Editing a nanobody against TsaE

The target is the tRNA threonylcarbamoyladenosine biosynthesis protein TsaE from Actinomycetota.

Target sequence: MHLEILSESPGMTIELGKNFSKILTGGDIIIFSGELGGGKTTFISGLAGGLGVRENLSSPSFTILNQYQAGKLKLVHIDFYRLDGIDEFDNIGLDDHIYDSSSVICIEWGEKIQEYIKKDYLNICFNYIIEDGDSINKRIITFNSSNSYWDKKLAKLKKVLARVDIKYI

Starting nanobody, numbered sequentially along the chain: EVQLVESGGGLVQAGGSLRLSCVASGITVRYRTMAWYRQPPGNERDWVATINTGGTFYADSVKGRFTVSRDNAKNTLYLQMNSLEPEDTATYYCWDTSYRIWGQGTLVTVSS

Computed backbone of the complex, before any changes:
């Protein structure tokens, strides 16, 4: 399944993340890809707020992994931007988080290690829009699934987005 | 000017194979989010496959039969279509997410 959403502003990207959190359950894995400064951390901060995380969320580009309590769930936020993949996979104990049924896992630049993830995951990709006069604040956010688990969850997301009048193609 | 030009469509028997090409100009295909869509006769455009920096993704109806790829040196996006079925009959379009542009399309006809 594939969804494509035009986000008009950083505020809309936050609201999209918040609404996306409504379909999340423990054990869910999301791989965030796309351009630097494209809105990945902004979206994840909205997602964190929707899960009930009260801390200010920042990209863990230097710390690599941050954990947040979200009620009964744990939000694990990982950023592979500065890492070259597999050797760092074992160093951060990613397997322990992936197989924790109470964790929601958000991985920025996660394409670097996705072949070692043995569970179904969702890809969310961030792109700038080009050739629009006010495009500096706009993003194209795509939701991509090739598995039945996430296809079902994305069908639920379509219903959530319809209730808040967020358009998709 | 940014353009996408599809080619490689044609008539093929069921079980056959085709490779579609999408040649880009005015942009480079490297690292871009690009997709293939198809429009069956008398129907709306349906998503087929996406390539982005996170990998490749496929509609359930084509998974295991179709492969999207790119050649950065030729600035070209490909769709390899194997085990073609009559239901795959459509005009196939290349799409660039950031520029929000379509190619002109290439017709694929699969006969039984």
């Amino acid at each position: 399944m594939h969804l494509e959403i035009l986000s008009e502003s950083p505020g809309m990207t936050i609201e999209l993340g918040k609404n996306f959190s409504k379909i999340l359950t423990g054990g869910d894995i999301i791989i965030f890809s796309g351009e630097l400064g494209g809105g990945k951390t902004t979206f994840i901060s909205g997602l964190a707020g929707g899960l009930g995380v009260r801390e200010n969320l920042s990209s863990p580009s230097f710390t690599i992994l941050n954990q947040y309590q979200a009620g009964k769930l744990k939000l694990v936020h990982i950023d592979f931007y500065r890492l070259d993949g597999i050797d760092e996979f074992d160093n951060i104990g990613l397997d322990d988080h992936i197989y924790d049924s109470s964790s929601v896992i958000c991985i920025e630049w996660g394409e670097k290690i996705q072949e070692y993830i043995k569970k179904d995951y969702l890809n969310i990709c961030f792109n700038y829009i080009i050739e629009d006069g006010d495009s500096i604040n706009k993003r194209i956010i795509t939701f991509n699934s090739s598995n039945s688990y996430w296809d079902k969850k994305l069908a639920k997301l379509k219903k959530v987005l319809a209730r808040v009048d967020i358009k998709y193609i | 000017e940014v353009q996408l030009v599809e080619s490689g469509g044609g008539l093929v028997q069921a079980g056959g194979s085709l490779r579609l090409s999408c040649v880009a100009s005015g942009i480079t295909v490297r690292y871009r989010t690009m997709a293939w869509y198809r429009q069956p006769p008398g129907n709306e455009r349906d998503w087929v496959a996406t390539i982005n920096t996170g990998g490749t993704f496929y509609a359930d109806s084509v998974k295991g039969r179709f492969t999207v790829s790119r050649d950065n040196a030729k600035n070209t996006l490909y769709l390899q279509m194997n085990s073609l079925e009559p239901e795959d009959t459509a005009t196939y379009y290349c799409w660039d997410t950031s520029y929000r542009i379509w190619g002109q399309g290439t017709l694929v006809t699969v006969s039984s």

All structures and binding effects here, however plausible, are computed rather than measured.

1. How would you describe the impact on binding of editing Tyr58 to His in the nanobody's CDR2? Strongly negative, by prediction, so the starting sequence remains the working design. Tyr58 hydrogen-bonds to target Ser146 through its backbone, and with histidine the model finds no reliable way to place the nanobody. Histidine has the same backbone groups, so that contact alone does not explain the result.

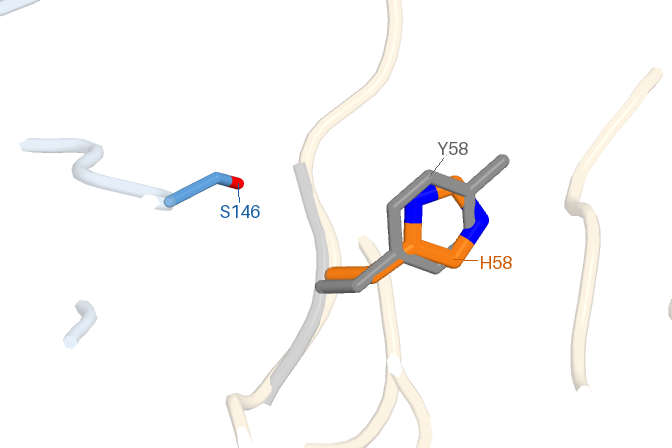
Tyr58 to His near target Ser146, laid onto the earlier design's pose, with the old side chain gray, the new one orange and target residues blue. In every panel, a dashed line is a polar contact in that particular model; the discussion ignores those that don't recur across predictions.

2. What does editing Thr97 to Leu in CDR3 do to binding strength? Predicted strength falls sharply, and the edit is dropped. Threonine rests against target Ile140, whereas the leucine variant has no dependable pose. A hydrophobic neighbor might seem to invite leucine, but this spot may depend on threonine's compact, branched shape or its hydroxyl.

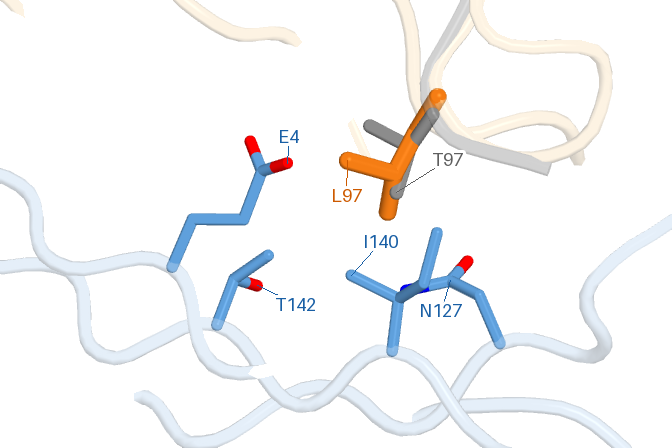
Thr97 to Leu, with target Glu4, Asn127, Ile140 and Thr142.

3. Is a variant with Thr97 to Met and Ser98 to Thr, both in CDR3, predicted to bind more strongly? No, it appears far weaker, with no trustworthy pose, and is set aside. In the working design, Ser98 hydrogen-bonds to the backbone of target Tyr128, lies against target Ile130 and shares a backbone-to-backbone hydrogen bond with it. An added methyl could crowd that close fit, or methionine could sit poorly beside target Ile140. This pair cannot separate the two.

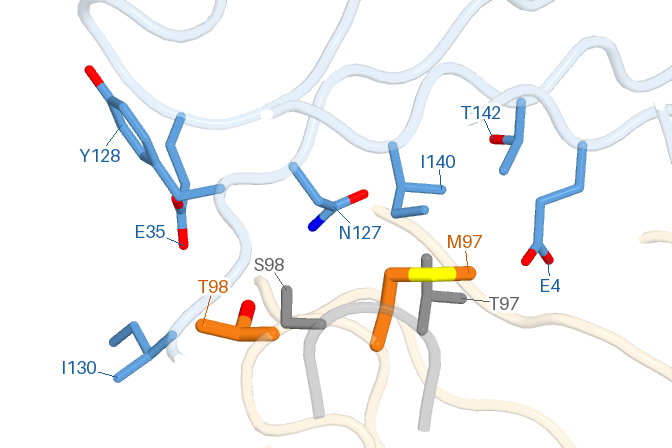
Thr97 to Met and Ser98 to Thr, with target Asn127, Tyr128, Ile130 and Ile140.

4. How does editing Gly55 to Leu in CDR2 affect binding? Positively, the prediction says, and this becomes the working design. Glycine only grazes target Gln114, while leucine packs against target Glu111, Gln114 and Asn123, and the nanobody's Phe57 gains contact with target Tyr121. Three hydrogen bonds disappear: nanobody Thr53 to the backbone of target Gly34, the Gly54 backbone to target Gln114, and Trp95 to target Glu4. The added packing seems to outweigh them, since even polar residues offer carbon surfaces for leucine to cover.

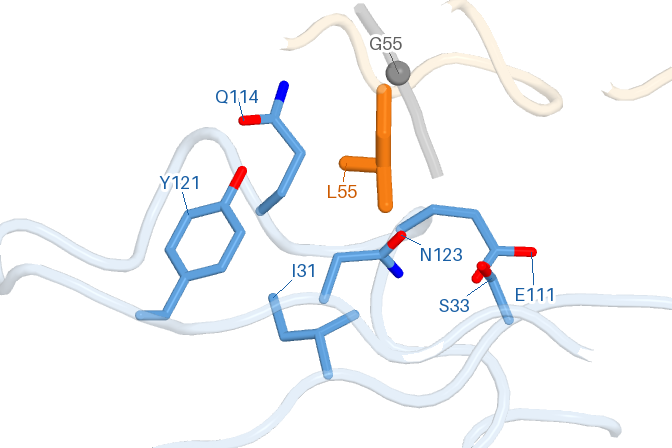
Gly55 to Leu, with target Glu111, Gln114, Tyr121 and Asn123.

5. What happens to binding strength when the new Leu55 is edited to Pro? It is predicted to drop steeply, so leucine stays. The contacts with target Glu111, Gln114 and Asn123 give way to an uncertain pose. Proline has less reach and restricts the backbone, either of which could unsettle this part of CDR2.

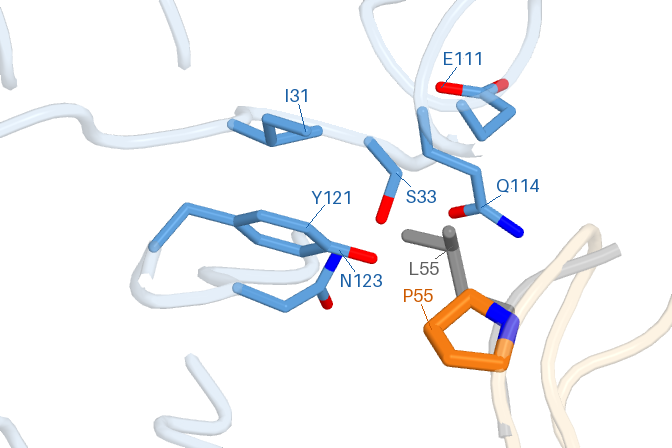
Leu55 to Pro, with target Glu111, Gln114 and Asn123.

6. Is the variant with Asn52 to Tyr in CDR2 expected to bind more tightly? No, it appears much weaker and is discarded. Asn52 hydrogen-bonds to target Ser33 and Asn123 and sits against target Cys125, but tyrosine yields no convincing placement. A short amide probably suits these close polar partners better than a large ring does.

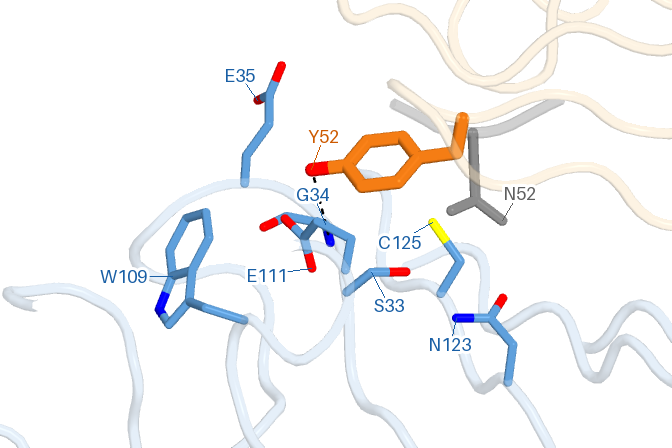
Asn52 to Tyr, with target Ser33, Asn123 and Cys125.

7. How would you rate editing Leu55 to Phe in CDR2 together with Ser98 to Gly in CDR3? Very unfavorable for predicted binding, so neither is kept. Phenylalanine retains target Glu111 and Gln114, loses Asn123 and reaches Ile31, Ser33 and Tyr121, while the nanobody's Gly54 regains its bond to target Gln114. Gly98 keeps the backbone pairing with target Ile130 but loses serine's packing there and its bond to target Tyr128. Nanobody Thr97 also loses a contact with target Asn127. Either edit could be responsible.

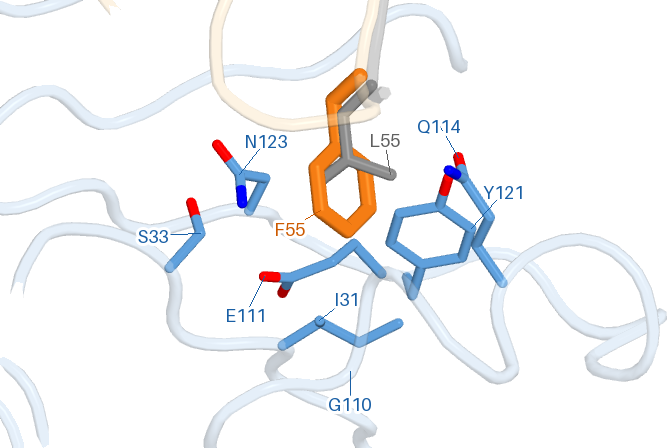
Leu55 to Phe, with target Ile31, Ser33, Glu111, Gln114 and Tyr121.

8. What effect do Ser98 to Thr and Arg100 to Ile, both in CDR3, have on binding strength? The computed strength decreases greatly, no reliable pose emerges, and the working design stands. Arg100 forms a salt bridge with target Glu4 and leans on target Ile140. Isoleucine cannot supply that charge pairing, but Thr98 also features in step 3, so the loss cannot be assigned to position 100 alone.

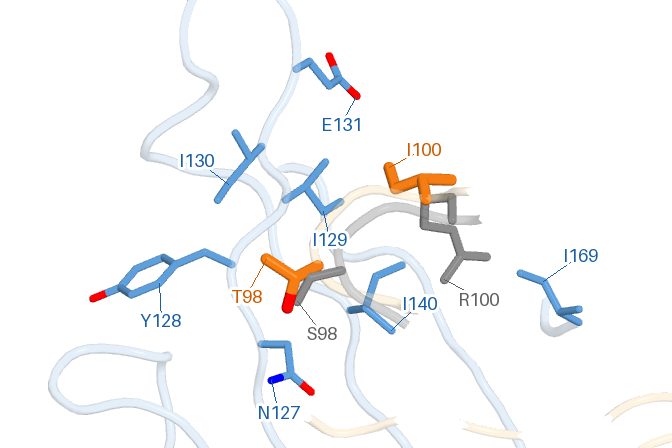
Ser98 to Thr and Arg100 to Ile, with target Tyr128, Ile130 and Ile140.

9. Is Leu55 to Phe on its own predicted to strengthen binding? No, it appears weaker, and leucine is retained. The ring again trades target Asn123 for Ile31 and Tyr121 while keeping Glu111 and Gln114, and the nanobody's Gly54 bond to target Gln114 returns. Touching more residues need not mean fitting better. The loss is milder than in step 7, which suggests that removing the Ser98 side chain carries its own cost there.

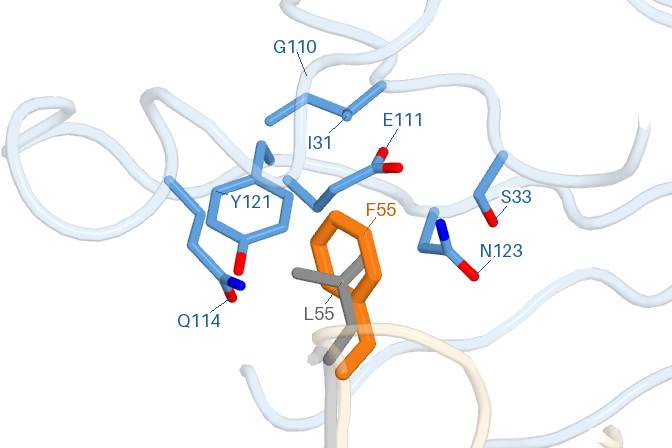
Leu55 to Phe, with target Ile31, Glu111, Gln114, Tyr121 and Asn123.

10. How would you describe the impact of Thr50 to Gly in CDR2 with Arg100 to Trp in CDR3? Heavily negative for modelled binding, and both are dropped. Thr50 only brushes target His2 and Asn144, whereas Arg100 holds the salt bridge to target Glu4. The variant has no dependable pose. Replacing the charge with a bulky ring is a plausible cause, though glycine could also loosen the start of CDR2.

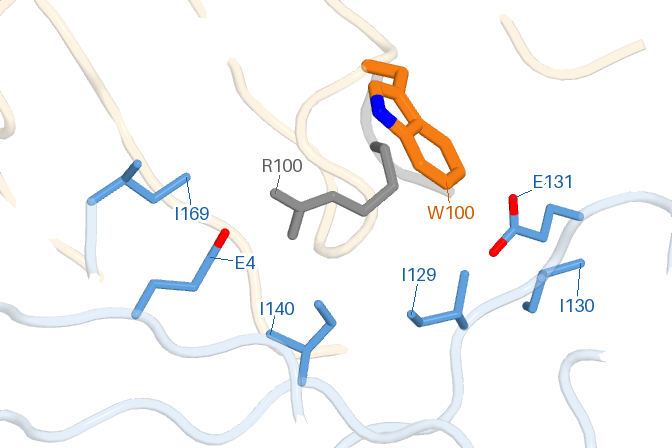
Arg100 to Trp, laid onto the earlier design's pose, with target Glu4, Ile129 and Ile140.

11. What does editing Phe57 to Thr in CDR2 do to binding strength? Predicted strength decreases, so phenylalanine stays. Its ring spans target Tyr121, Asn123, Asn144 and Ser145, of which threonine reaches only Asn144. Nanobody Asn52 also loses its bond to target Asn123, and Leu55 its contact with target Glu111. Added packing by Thr33 on target Asn127 and Trp47 on target Asn144 does not compensate. The ring may both cover the target and support its CDR2 neighbors.

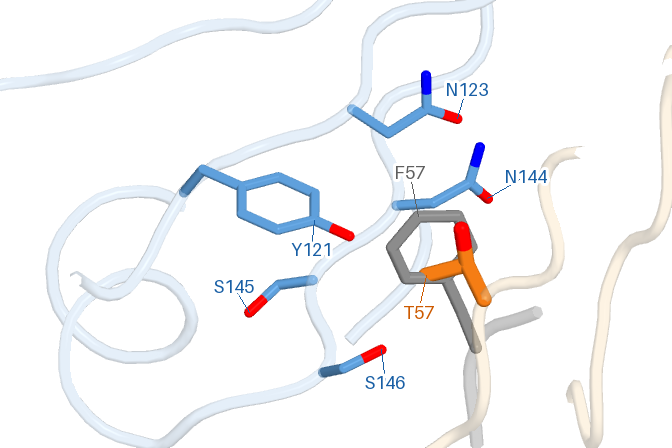
Phe57 to Thr, with target Tyr121, Asn123, Asn144 and Ser145.

12. Is a variant with Tyr31 to Gly in CDR1 and Thr53 to Pro in CDR2 predicted to bind more strongly? Yes, it appears to, and both edits enter the working design. Position 31 makes no lasting target contact before or after, and proline only skims target Glu111, where threonine packs against it. Elsewhere, nanobody Thr50 and Trp95 gain hydrogen bonds to target His2 and Glu4, respectively. The benefit may come indirectly through loop shape, and neither edit can be credited alone.

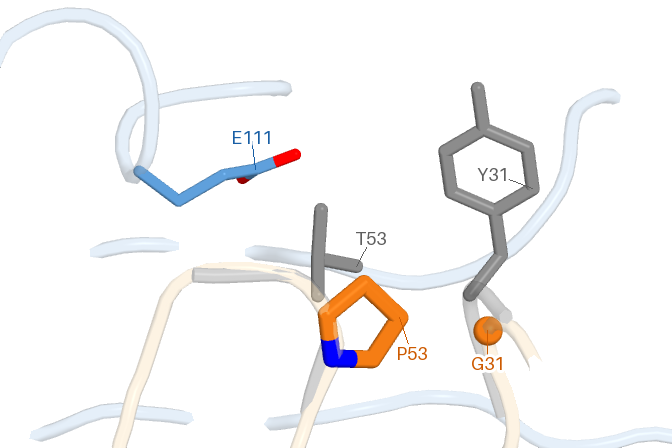
Tyr31 to Gly and Thr53 to Pro, with target Glu111.

13. How does editing Thr33 to Ser in CDR1 bear on binding? Favorably, according to the prediction, and serine is carried forward. Threonine hydrogen-bonds to target Asn127 and packs against it, whereas serine makes only glancing contact with target Cys125 and Asn127. The Thr50 and Trp95 bonds gained in step 12 vanish too. These contacts do not explain the improvement.

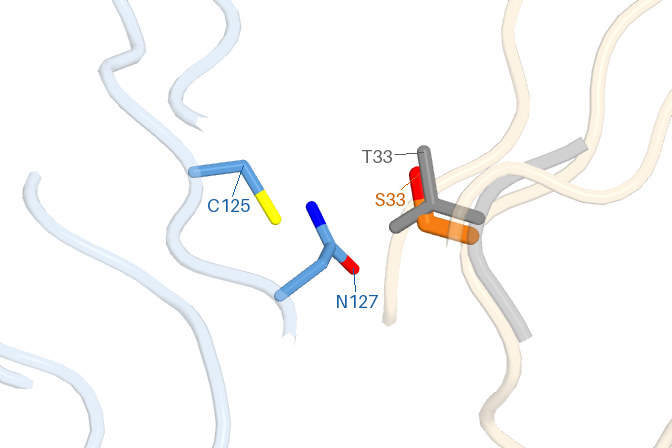
Thr33 to Ser, with target Cys125 and Asn127.

14. What happens to binding strength if Leu55 is edited back to Gly? It decreases in the model, so leucine remains. Packing against target Glu111, Gln114 and Asn123 shrinks to a light touch on Gln114, and nanobody Phe57 loses target Tyr121. Hydrogen bonds form from nanobody Ser33 to target Asn127 and from the Gly54 backbone to target Gln114, yet, as in step 4, the packing seems to matter more.

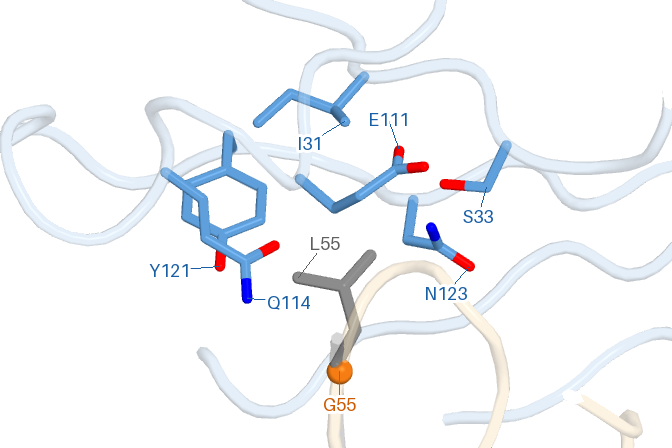
Leu55 to Gly, with target Glu111, Gln114, Tyr121 and Asn123.

15. Is the Phe57 to Ser variant expected to bind more tightly? No, it appears far weaker and is not kept. In place of the ring's broad contact with target Tyr121, Asn123, Asn144 and Ser145, serine scarcely reaches target Asn144 and Ser146. Nanobody Ser33 gains a bond to target Asn127, but as with threonine in step 11, a small polar side chain probably leaves too much of this patch uncovered.

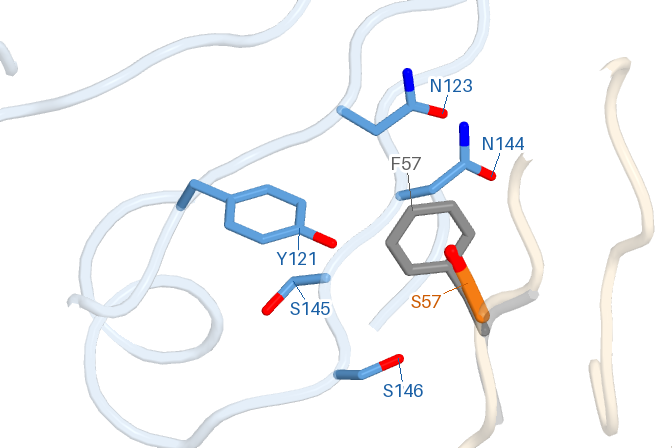
Phe57 to Ser, with target Tyr121, Asn123, Asn144, Ser145 and Ser146.

16. How would you judge the impact of Thr97 to Gly in CDR3? Strongly negative for predicted binding, so threonine stays. It packs against target Asn127 and Ile140, while glycine only grazes target Glu4 and Ile140. A bond from nanobody Thr50 to target His2 and packing of Trp95 on target Glu4 fail to make up the difference. Taken with step 2, this suggests a site that needs filling, but by something near threonine's size.

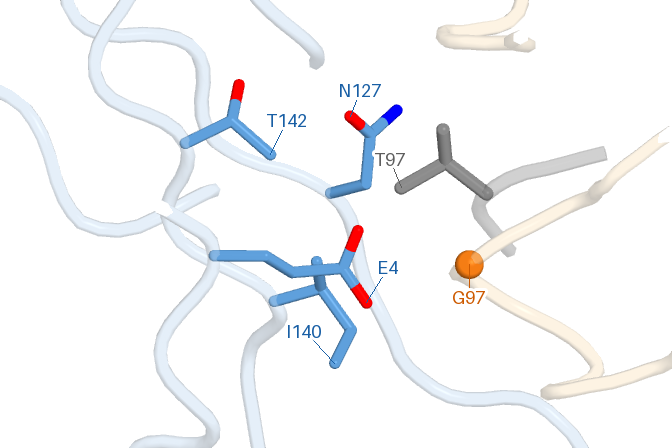
Thr97 to Gly, with target Glu4, Asn127 and Ile140.

17. What does editing Ser33 to Arg in the nanobody's CDR1 do to binding strength? Computed strength falls a long way, and serine is retained. Where serine lightly touches target Cys125 and Asn127, arginine packs against target Cys125 and Thr142 and hydrogen-bonds to target Asn144. However, nanobody Asn52 loses its own contact with target Cys125. The long, charged side chain may crowd its neighbor or be costly to bury, which would fit the predicted preference for serine over threonine.

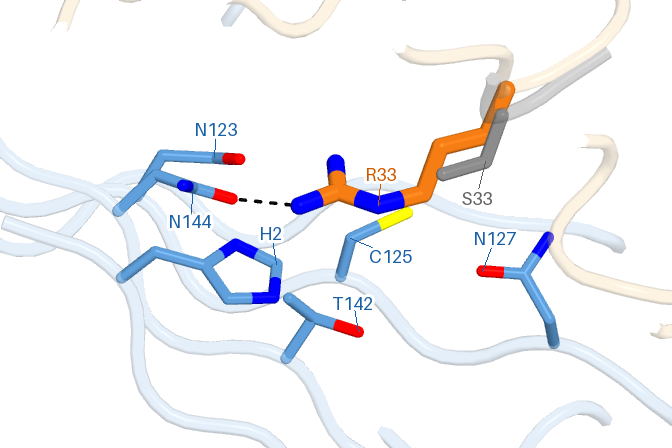
Ser33 to Arg, with target Cys125, Asn127, Thr142 and Asn144.

18. Is a variant with Arg32 to Asn in CDR1 and Phe57 to Ser in CDR2 predicted to bind more strongly? No, it appears much weaker, and the working design is unchanged. Position 32 loses its faint contact with target Ile130, and Ser57 again gives up the ring's packing. Hydrogen bonds from nanobody Ser33, Gly54 and Trp95 to target Asn127, Gln114 and Glu4, respectively, do not rescue it. Ser57 alone produces a large loss in step 15, so Asn32's own effect is unclear.

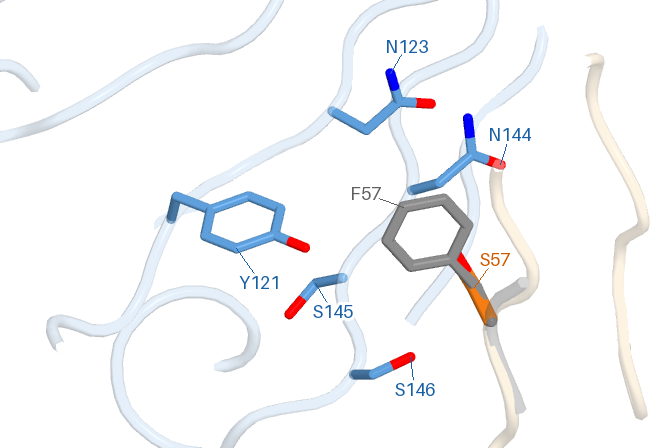
Phe57 to Ser, with target Tyr121, Asn123, Asn144, Ser145 and Ser146.

The best design overall comes from step 13 and carries Tyr31 to Gly, Thr33 to Ser, Thr53 to Pro and Gly55 to Leu. It is predicted to bind far better than the starting nanobody, and its interface is modelled with confidence.

Final sequence: EVQLVESGGGLVQAGGSLRLSCVASGITVRGRSMAWYRQPPGNERDWVATINPGLTFYADSVKGRFTVSRDNAKNTLYLQMNSLEPEDTATYYCWDTSYRIWGQGTLVTVSS

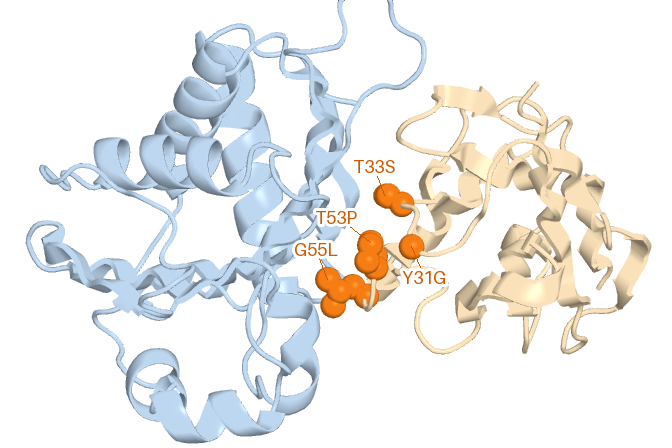
The whole final complex, with the target pale blue, the nanobody pale orange and the side chains that differ from the start as orange spheres.

Against this target, the predictions favor a well-packed CDR2. That means a medium-sized aliphatic leucine at 55 against target Glu111, Gln114 and Asn123, an aromatic ring at 57 across target Tyr121, Asn123, Asn144 and Ser145, and a short amide at 52 beside target Asn123 and Cys125. They also favor keeping Tyr58, serine at nanobody position 33, and Gly31 with Pro53 as a pair.

In CDR3, they favor a compact threonine at 97 against target Asn127 and Ile140, and serine at 98 to bond with the backbone of target Tyr128 and Ile130. Arg100 and its salt bridge to target Glu4 look worth preserving, though that position is never edited alone. Other contacts go untested: nanobody Tyr37 with target His2, Trp47 with target Met1 and His2, Lys63 with target Ser146, and Tyr99 with target Ile130.

The predictions disfavor bulky replacements at nanobody positions 33, 52 and 97, glycine at 97, small polar residues at 57, and glycine, proline or phenylalanine at 55. They also caution against giving up close packing for extra hydrogen bonds, which repeatedly appear in variants modelled to bind more weakly.